The target is an ArnR1-like winged helix-turn-helix domain-containing protein from unclassified Candidatus Bathyarchaeota.

Target sequence: MIEEKDPINSAVLVSKRSRLEIYLDVLQAIANGTSKATRIMYSANLSWKPLKETLTFLTEKGLIEVKKSRKSKRYYITPKGLRVLEYFKKLQEKIFSSS

Starting antibody Fv, with VH and VL each numbered sequentially: VH: EVQLLESGPELVRLGASVKVSCKASGYTFTYSFMYWVKQSHGKSLEWIGYITAEFDYASYNQKFKGKATLTVDKSSSTAFMHLNSLTSEDSAVYYCARIDPPSYYGETKMYWGQGTSVTVSS VL: DIVMTQAAPSVPVTPGESVSISCRSSKSLLLFFDENDLYWFLQRPGQSPQLLIYRASNRASGVPDRFSGSGSGTAFTLRISKVEAEDVGVYYCMQSADRPVTFGGGTKLDVK

Co-folded model of the target and the binder:
Amino acid sequence: MIEEKDPINSAVLVSKRSRLEIYLDVLQAIANGTSKATRIMYSANLSWKPLKETLTFLTEKGLIEVKKSRKSKRYYITPKGLRVLEYFKKLQEKIFSSS
Amino acid sequence: EVQLLESGPELVRLGASVKVSCKASGYTFTYSFMYWVKQSHGKSLEWIGYITAEFDYASYNQKFKGKATLTVDKSSSTAFMHLNSLTSEDSAVYYCARIDPPSYYGETKMYWGQGTSVTVSS
Amino acid sequence: DIVMTQAAPSVPVTPGESVSISCRSSKSLLLFFDENDLYWFLQRPGQSPQLLIYRASNRASGVPDRFSGSGSGTAFTLRISKVEAEDVGVYYCMQSADRPVTFGGGTKLDVK
Repeated sequence: MIEEKDPINSAVLVSKRSRLEIYLDVLQAIANGTSKATRIMYSANLSWKPLKETLTFLTEKGLIEVKKSRKSKRYYITPKGLRVLEYFKKLQEKIFSSS
Repeated sequence: EVQLLESGPELVRLGASVKVSCKASGYTFTYSFMYWVKQSHGKSLEWIGYITAEFDYASYNQKFKGKATLTVDKSSSTAFMHLNSLTSEDSAVYYCARIDPPSYYGETKMYWGQGTSVTVSS
Repeated sequence: DIVMTQAAPSVPVTPGESVSISCRSSKSLLLFFDENDLYWFLQRPGQSPQLLIYRASNRASGVPDRFSGSGSGTAFTLRISKVEAEDVGVYYCMQSADRPVTFGGGTKLDVK
């Protein structure tokens, strides 16, 4: 019996951005100067829950920093975060180049 | 060629404040991380923090939060470090250092100022 | 904080000899992309630090071939072959793998 198994879990990974792609989209938005969560959410086309999870992950890995004030949080890229972005951009160029 | 020129030696009294400058030349100031480093006599180096000129954003070693404030003036390509409430433990040589933008396939370049001696006296 | 330990505070050496300087970290410096965020600096007497090795094994521009870096994870070595009189100074390792950035205590190369 089995059968139809659970194709939705597999298909979800194929039909949506990968978690890595989401991390890089958020990281790139922050590197471009987008520092407020609501703007990052719009720029990276995310809802709040996955954005919060991504910001937490990137902060824990030292790729971004959070600066808190009484009324807001702002997110900034770190030197390590820029290096990660540059690494993936160069890797993408190598993979898709015609050499 | 990149050069970092720091302000001259400072003799300051307990409880006062001091502001050290670091003028950059020979490179664009954008996308640069300017680091500040403390070296007490006979001791190793301690990282104070860095500032990014593009975003005017400073990140600090927790040990120096409240003691140091980092700022930049883009128009003069000058970074500043302000130390407040000086004690004898703040007597040290302070260096600015910068890292060129990161590159996976390129060389990491780092440049150091000549150091600014700060002496805190009673 | 990641503690960086240079066990030898001083190493005597005669010009022409080779020497190795050790650095250990309290946590692995191997991060994303198999890069070790470990750096070596030389501070000559009366001078500011000068970068020698970046990312554990890469020689900075203008640094002579006699300097080389090796190691991974938590143990790293700077090797200086055929030491010259100008190599005198204090050698520091530094990590930027985790904040705050931290330095080793330094190893003075005492050229006899």

All structures and outcomes here are computed rather than measured, and real binding may differ.

We begin with VL L31T/R99E. VL Leu31 rests against the target's Lys80, and VL Arg99 forms a salt bridge with its Glu65. This variant ranks far lower than the start, which remains the parent sequence. No reliable pose emerges to inspect, but a glutamate facing Glu65 would plausibly turn attraction into repulsion. Losing the leucine may also matter.

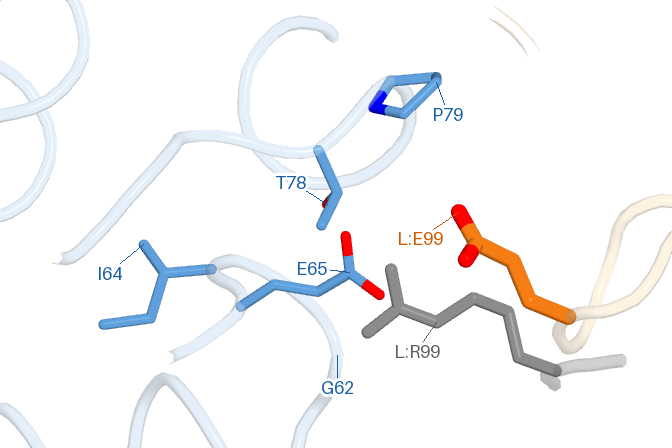
VL R99E near target Glu65, Thr78 and Pro79, with the old side chain gray, the new one orange and target residues blue. The close-ups each come from a single predicted structure, whose polar contacts are dashed; the discussion ignores those that don't recur across predictions.

Next comes VH F55L with VL F32A. The VH phenylalanine lies against target Gly33 and Tyr76, the VL one against target Lys61 and Leu63. The pair is predicted to weaken binding greatly, and the antibody cannot be placed with confidence. Lost hydrophobic surface is a likely cause, though we cannot say which site matters more.

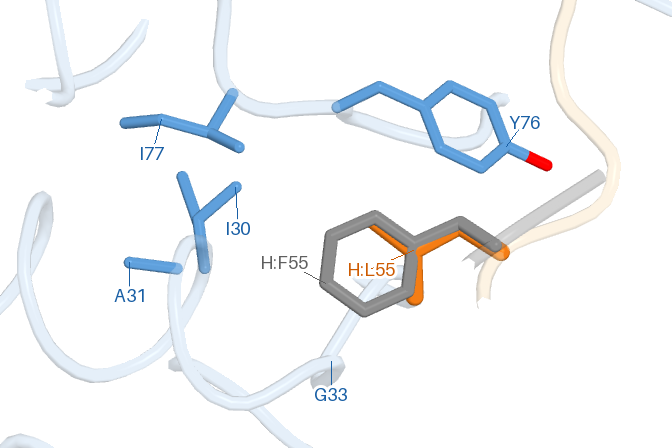
VH F55L beside target Gly33, Tyr76 and Ile77.

Now take VH Y57H with VL A97L. VH Tyr57 hydrogen-bonds to target Glu65 and touches Lys67 and Tyr76, while the backbone of VL Ala97 hydrogen-bonds to target Lys80. The variant ranks higher and becomes the parent sequence. Histidine preserves the tyrosine's contacts with a smaller ring. The leucine loses the backbone bond and only brushes the target, but its neighbor VL Asp98 gains a salt bridge to Lys80, which may explain the benefit.

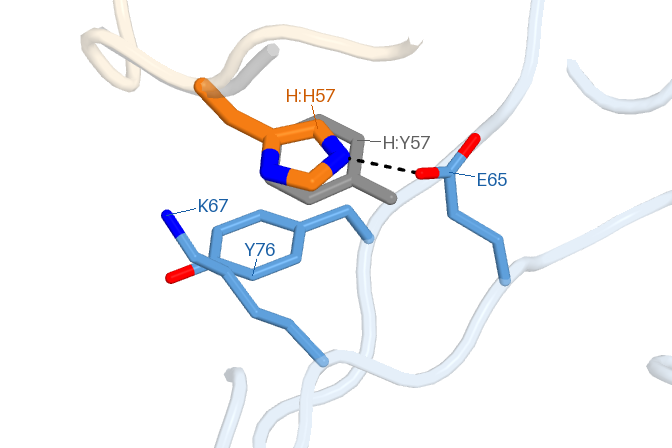
VH Y57H with target Glu65, Lys67 and Tyr76.

What about VH A58K/Y104V? VH Ala58 grazes target Glu65, and VH Tyr104 leans on target Tyr87. These swaps are expected to reduce affinity sharply. The lysine makes a backbone hydrogen bond to target Lys67, but the valine hardly reaches target Glu93, and VH Tyr50 loses its hydrogen bond to Glu65. The cost may come from a wider shift in how the antibody sits.

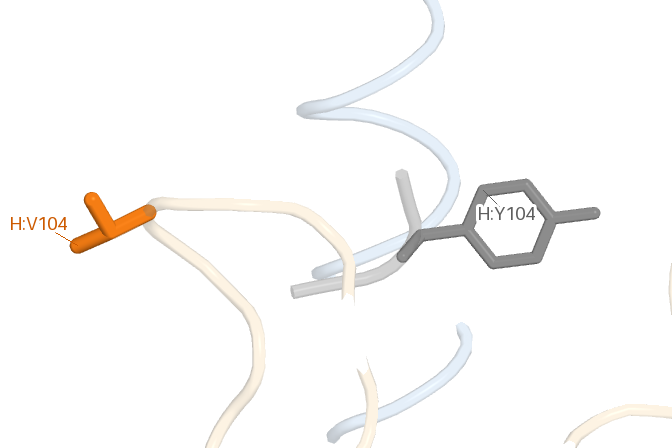
VH Y104V, with the old binder laid onto the new pose and no target residue near enough to draw.

VL D37E/R99K alters salt bridges, from VL Asp37 to target Arg83 and from VL Arg99 to target Glu65. It is predicted to strengthen binding, and both swaps join the parent sequence. Both bridges survive, so the new side chains may simply fit better. The contacts offer no clear explanation, especially as VL Arg55 now sits near the like charge of Arg83.

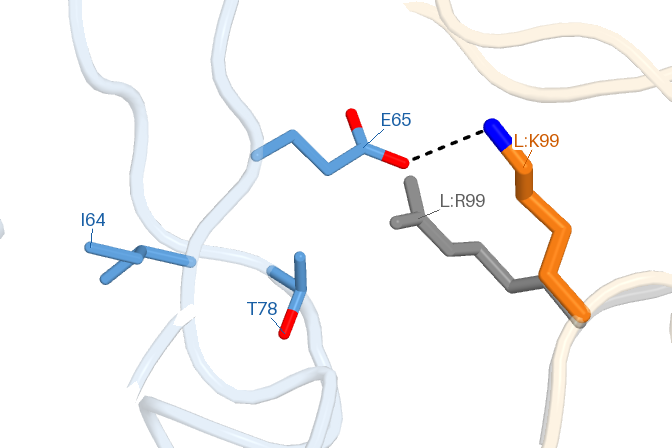
VL R99K near target Ile64, Glu65 and Thr78.

Consider VH F33T together with VL F33Y. VH Phe33 covers target Thr78, Pro79 and Leu82, and VL Phe33 meets target Tyr87. The combination is predicted to be very damaging. Threonine just skims Pro79, the tyrosine finds no lasting contact, and VH Pro102 comes away from target Arg83. A small polar residue probably cannot cover the largely nonpolar patch around Pro79, though the VL swap may share the blame.

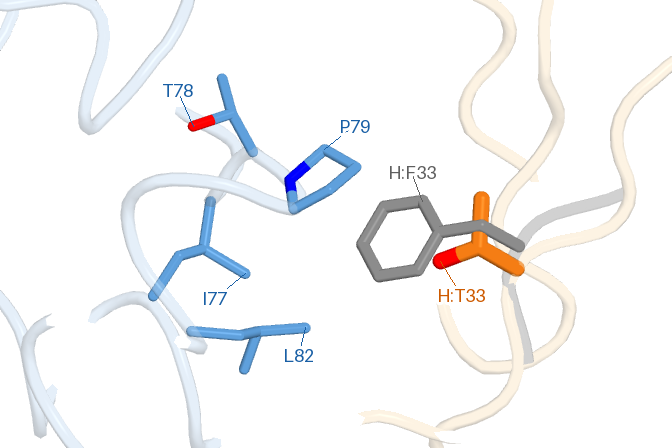
VH F33T beside target Thr78, Pro79 and Leu82.

The next variant pairs VH F55M with VL L31H, replacing the ring against target Gly33 and Tyr76 and the leucine against target Lys80. It ranks lower. Both new residues keep those partners, and VL Phe32 and Phe33 even gain contacts with target Leu63 and Phe88, respectively, so the cause is unclear. Perhaps a flat ring fits over glycine better than either methionine or leucine.

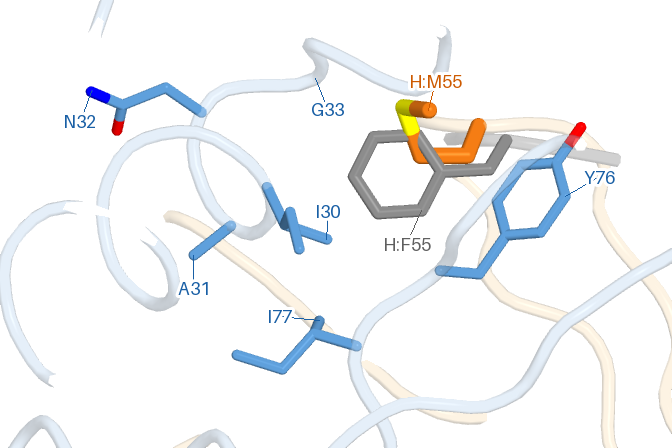
VH F55M with target Gly33, Tyr76 and Ile77.

In CDR-H3 we have VH Y104D/Y105R. In the current parent sequence, VH Tyr104 only grazes target Glu86, Lys90 and Glu93, and VH Tyr105 grazes Lys90. The swaps are predicted to be tolerated, without a gain, and are not kept. Both charged residues barely reach Lys90, and VH Pro102 leaves target Arg83. These positions seem peripheral here, which suggests that losing Tyr104 was not the whole problem with A58K/Y104V.

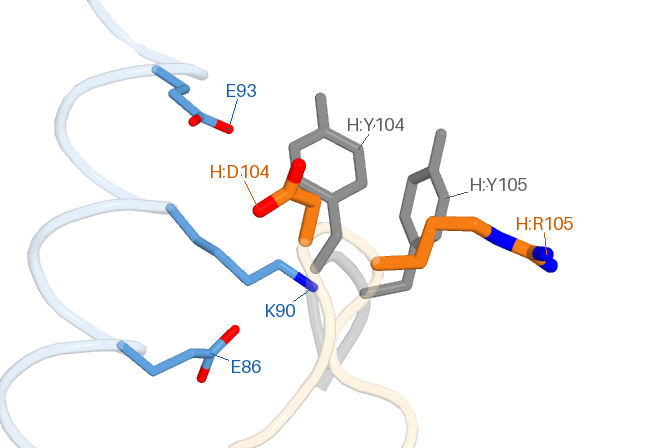
VH Y104D/Y105R near target Glu86, Lys90 and Glu93.

VH T30K/P101F changes residues in CDR-H1 and CDR-H3 that have no steady hold on the target. It is expected to enhance affinity, and we carry both swaps forward. The lysine now lies against target Asn32 and the phenylalanine against target Pro79 and Leu82, although VH Pro102 loses contact with target Arg83. Burying more of the nonpolar patch is an appealing explanation, but either swap could contribute.

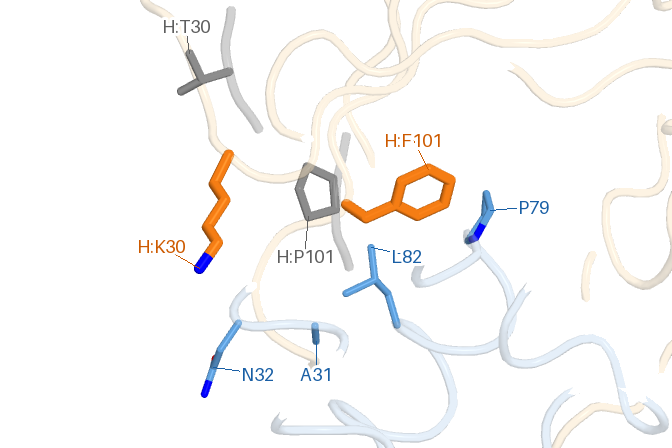
VH T30K/P101F with target Ala31, Asn32, Pro79 and Leu82.

From this parent sequence, take VH F33L/Y105F. VH Phe33 still covers target Thr78, Pro79 and Leu82, while VH Tyr105 now touches target Lys90 and hydrogen-bonds to Glu93. The variant ranks much lower. Leucine retains only Pro79, and phenylalanine keeps Lys90 but has no hydroxyl for Glu93. Although VH His57 gains packing against target Glu65, VH Tyr31 and Tyr50 lose their hydrogen bonds to the target. The ring at VH 33 may help seat those neighbors.

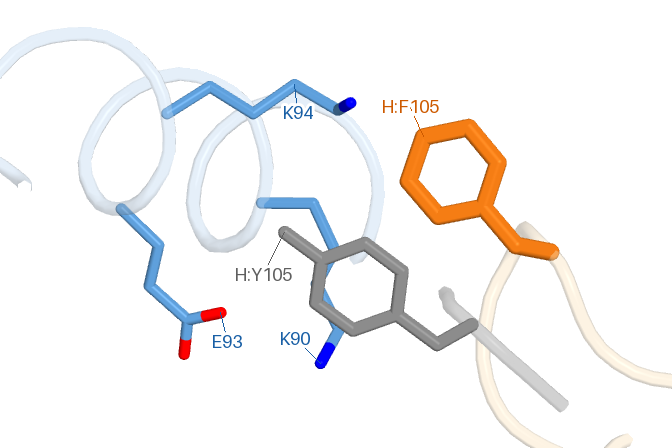
VH Y105F beside target Lys90, Glu93 and Lys94.

VH Y105N with VL R55K replaces that same tyrosine on target Lys90 and Glu93, along with the arginine pressed against target Arg83. The ranking hardly moves, and the parent sequence stays. Neither new residue holds a contact. The tyrosine may be dispensable, or relief of charge repulsion may offset its loss.

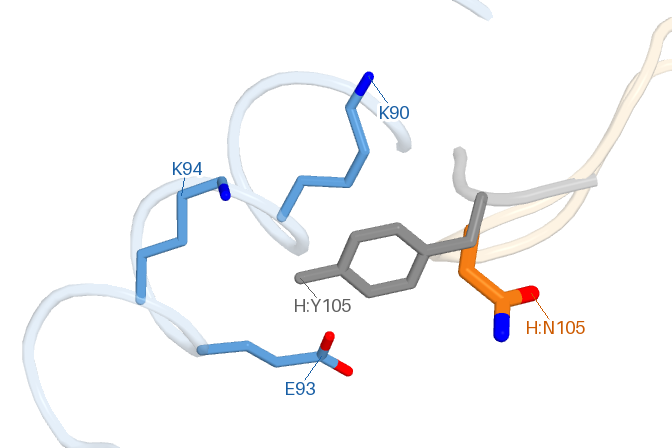
VH Y105N near target Lys90, Glu93 and Lys94.

Now look at VH Y31W/Y35N. VH Tyr31 hydrogen-bonds to the backbone of target Ala31 and nestles against that residue and Leu82; VH Tyr35 skims target Pro79. Predicted binding is essentially unchanged, and neither swap is kept. Tryptophan reproduces the tyrosine's contacts, probably because it too combines a ring with a hydrogen-bond donor. The asparagine makes no stable contact, but there was little to lose.

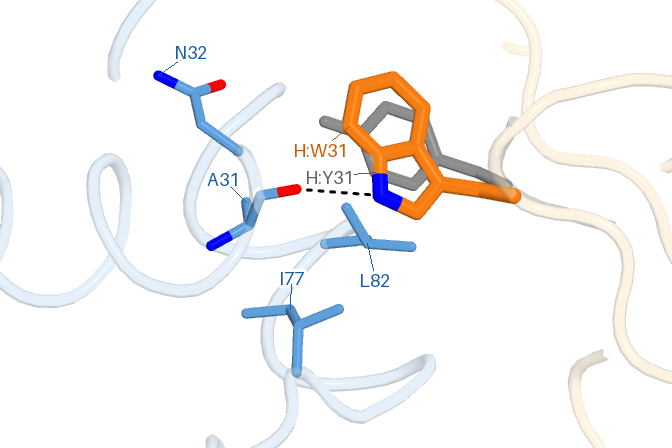
VH Y31W with target Ala31, Ile77 and Leu82.

We turn to VH F33Y with VL F32L. The VH ring sits on target Thr78, Pro79 and Leu82, and the VL ring now lies along target Arg83, Val84 and Tyr87. This variant ranks level with the parent sequence and is set aside. Tyrosine keeps Pro79 and hydrogen-bonds to the backbone of target Ile77, while leucine meets target Val84, Tyr87 and Phe88. Alongside the threonine and leucine variants at VH 33, this suggests that the position needs an aromatic ring.

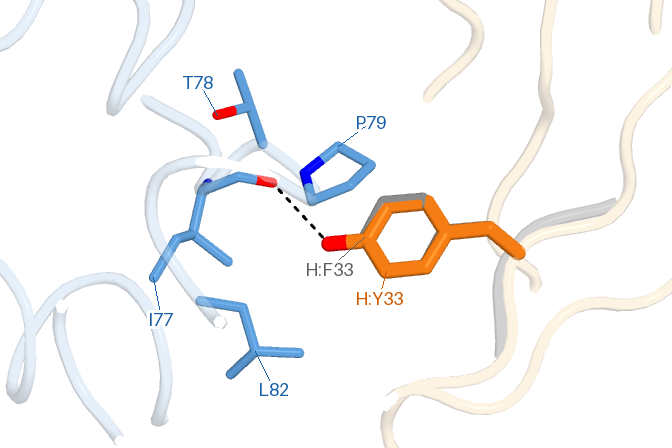
VH F33Y beside target Ile77, Thr78, Pro79 and Leu82.

In VH Y31F/Y50R, the first tyrosine hydrogen-bonds to the backbone of target Ala31, and the second bonds to target Glu65 while touching Pro79. Together the swaps are predicted to weaken binding. Phenylalanine lies against target Ala31, Ile77 and Leu82 but loses the hydrogen bond. Arginine keeps Pro79 and forms a salt bridge with Glu65. The missing hydroxyl at VH 31 may be the cost, or arginine may suit an already crowded Glu65 poorly.

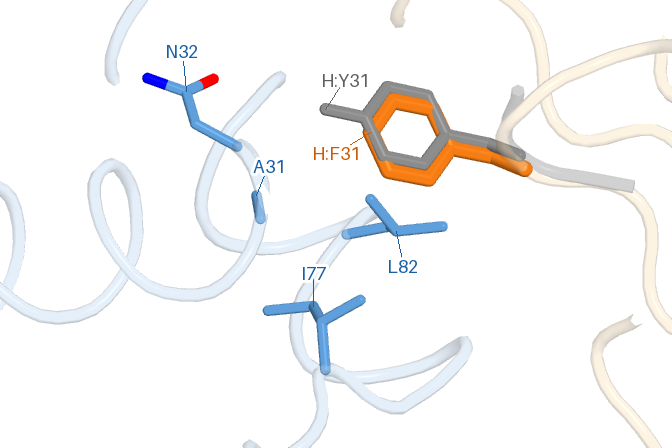
VH Y31F near target Ala31, Ile77 and Leu82.

VL F32L/E37D changes the ring along target Arg83, Val84 and Tyr87, and shortens the acid paired with Arg83. Expected affinity is about the same, so the parent sequence stands. Leucine touches only Tyr87, aspartate keeps the salt bridge, and VL Tyr39 gains a hydrogen bond to Arg83. Charge seems to matter more than length at VL 37.

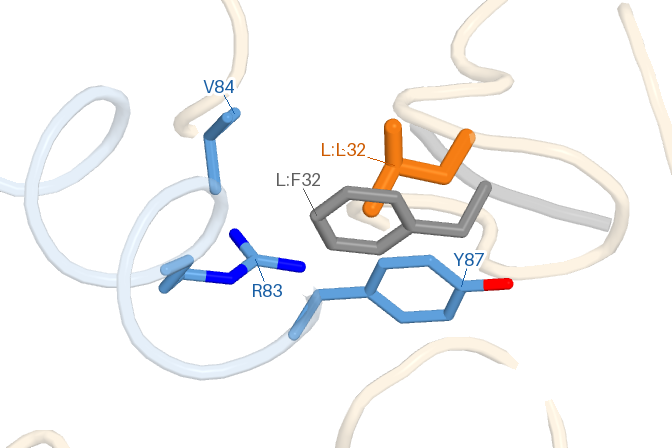
VL F32L with target Arg83, Val84 and Tyr87.

Then there is VH F101R with VL L97F. VH Phe101 rests on target Pro79 and Leu82, whereas VL Leu97 scarcely reaches target Lys80. The variant ranks lower. The new VL phenylalanine lies against Lys80 and makes a backbone hydrogen bond to it, but the arginine only brushes Leu82. Uncovering the nonpolar patch probably outweighs the added contacts.

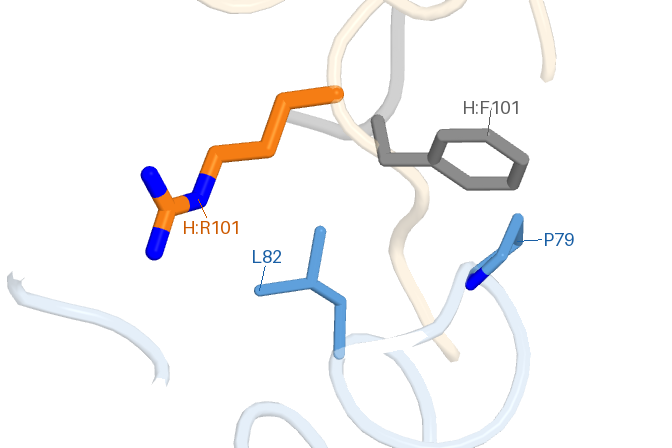
VH F101R beside target Pro79 and Leu82.

The best design overall carries VH T30K/Y57H/P101F and VL D37E/A97L/R99K. It ranks far higher than the start, and its interface is predicted with moderate confidence.

Its sequence: VH: EVQLLESGPELVRLGASVKVSCKASGYTFKYSFMYWVKQSHGKSLEWIGYITAEFDHASYNQKFKGKATLTVDKSSSTAFMHLNSLTSEDSAVYYCARIDFPSYYGETKMYWGQGTSVTVSS VL: DIVMTQAAPSVPVTPGESVSISCRSSKSLLLFFDENELYWFLQRPGQSPQLLIYRASNRASGVPDRFSGSGSGTAFTLRISKVEAEDVGVYYCMQSLDKPVTFGGGTKLDVK

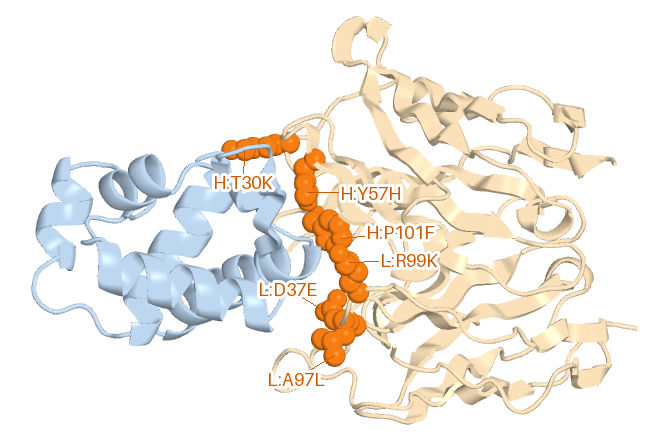
The final complex, with the target pale blue, the binder pale orange and side chains that differ from the start as orange spheres.

So what does this target want? Because the swaps came in pairs, the lessons for single positions are inferences. The predictions favor aromatic rings at VH 33 and 101 over target Pro79 and Leu82, phenylalanine at VH 55 against target Gly33 and Tyr76, and a ring that can donate a hydrogen bond at VH 31.

Around that core, they favor polar and charged partners. Target Glu65 takes hydrogen bonds from VH Tyr50, His57 and Ser59 and a positive charge from VL 99, while target Lys80 and Arg83 take acids at VL 98 and 37, respectively. Sizeable hydrophobic residues suit VL 31 and 32, and VH 104 and 105 appear more permissive. The changes to avoid, by these predictions, are replacing the core rings with small, aliphatic or charged side chains, removing the donor at VH 31, and placing an acid opposite target Glu65.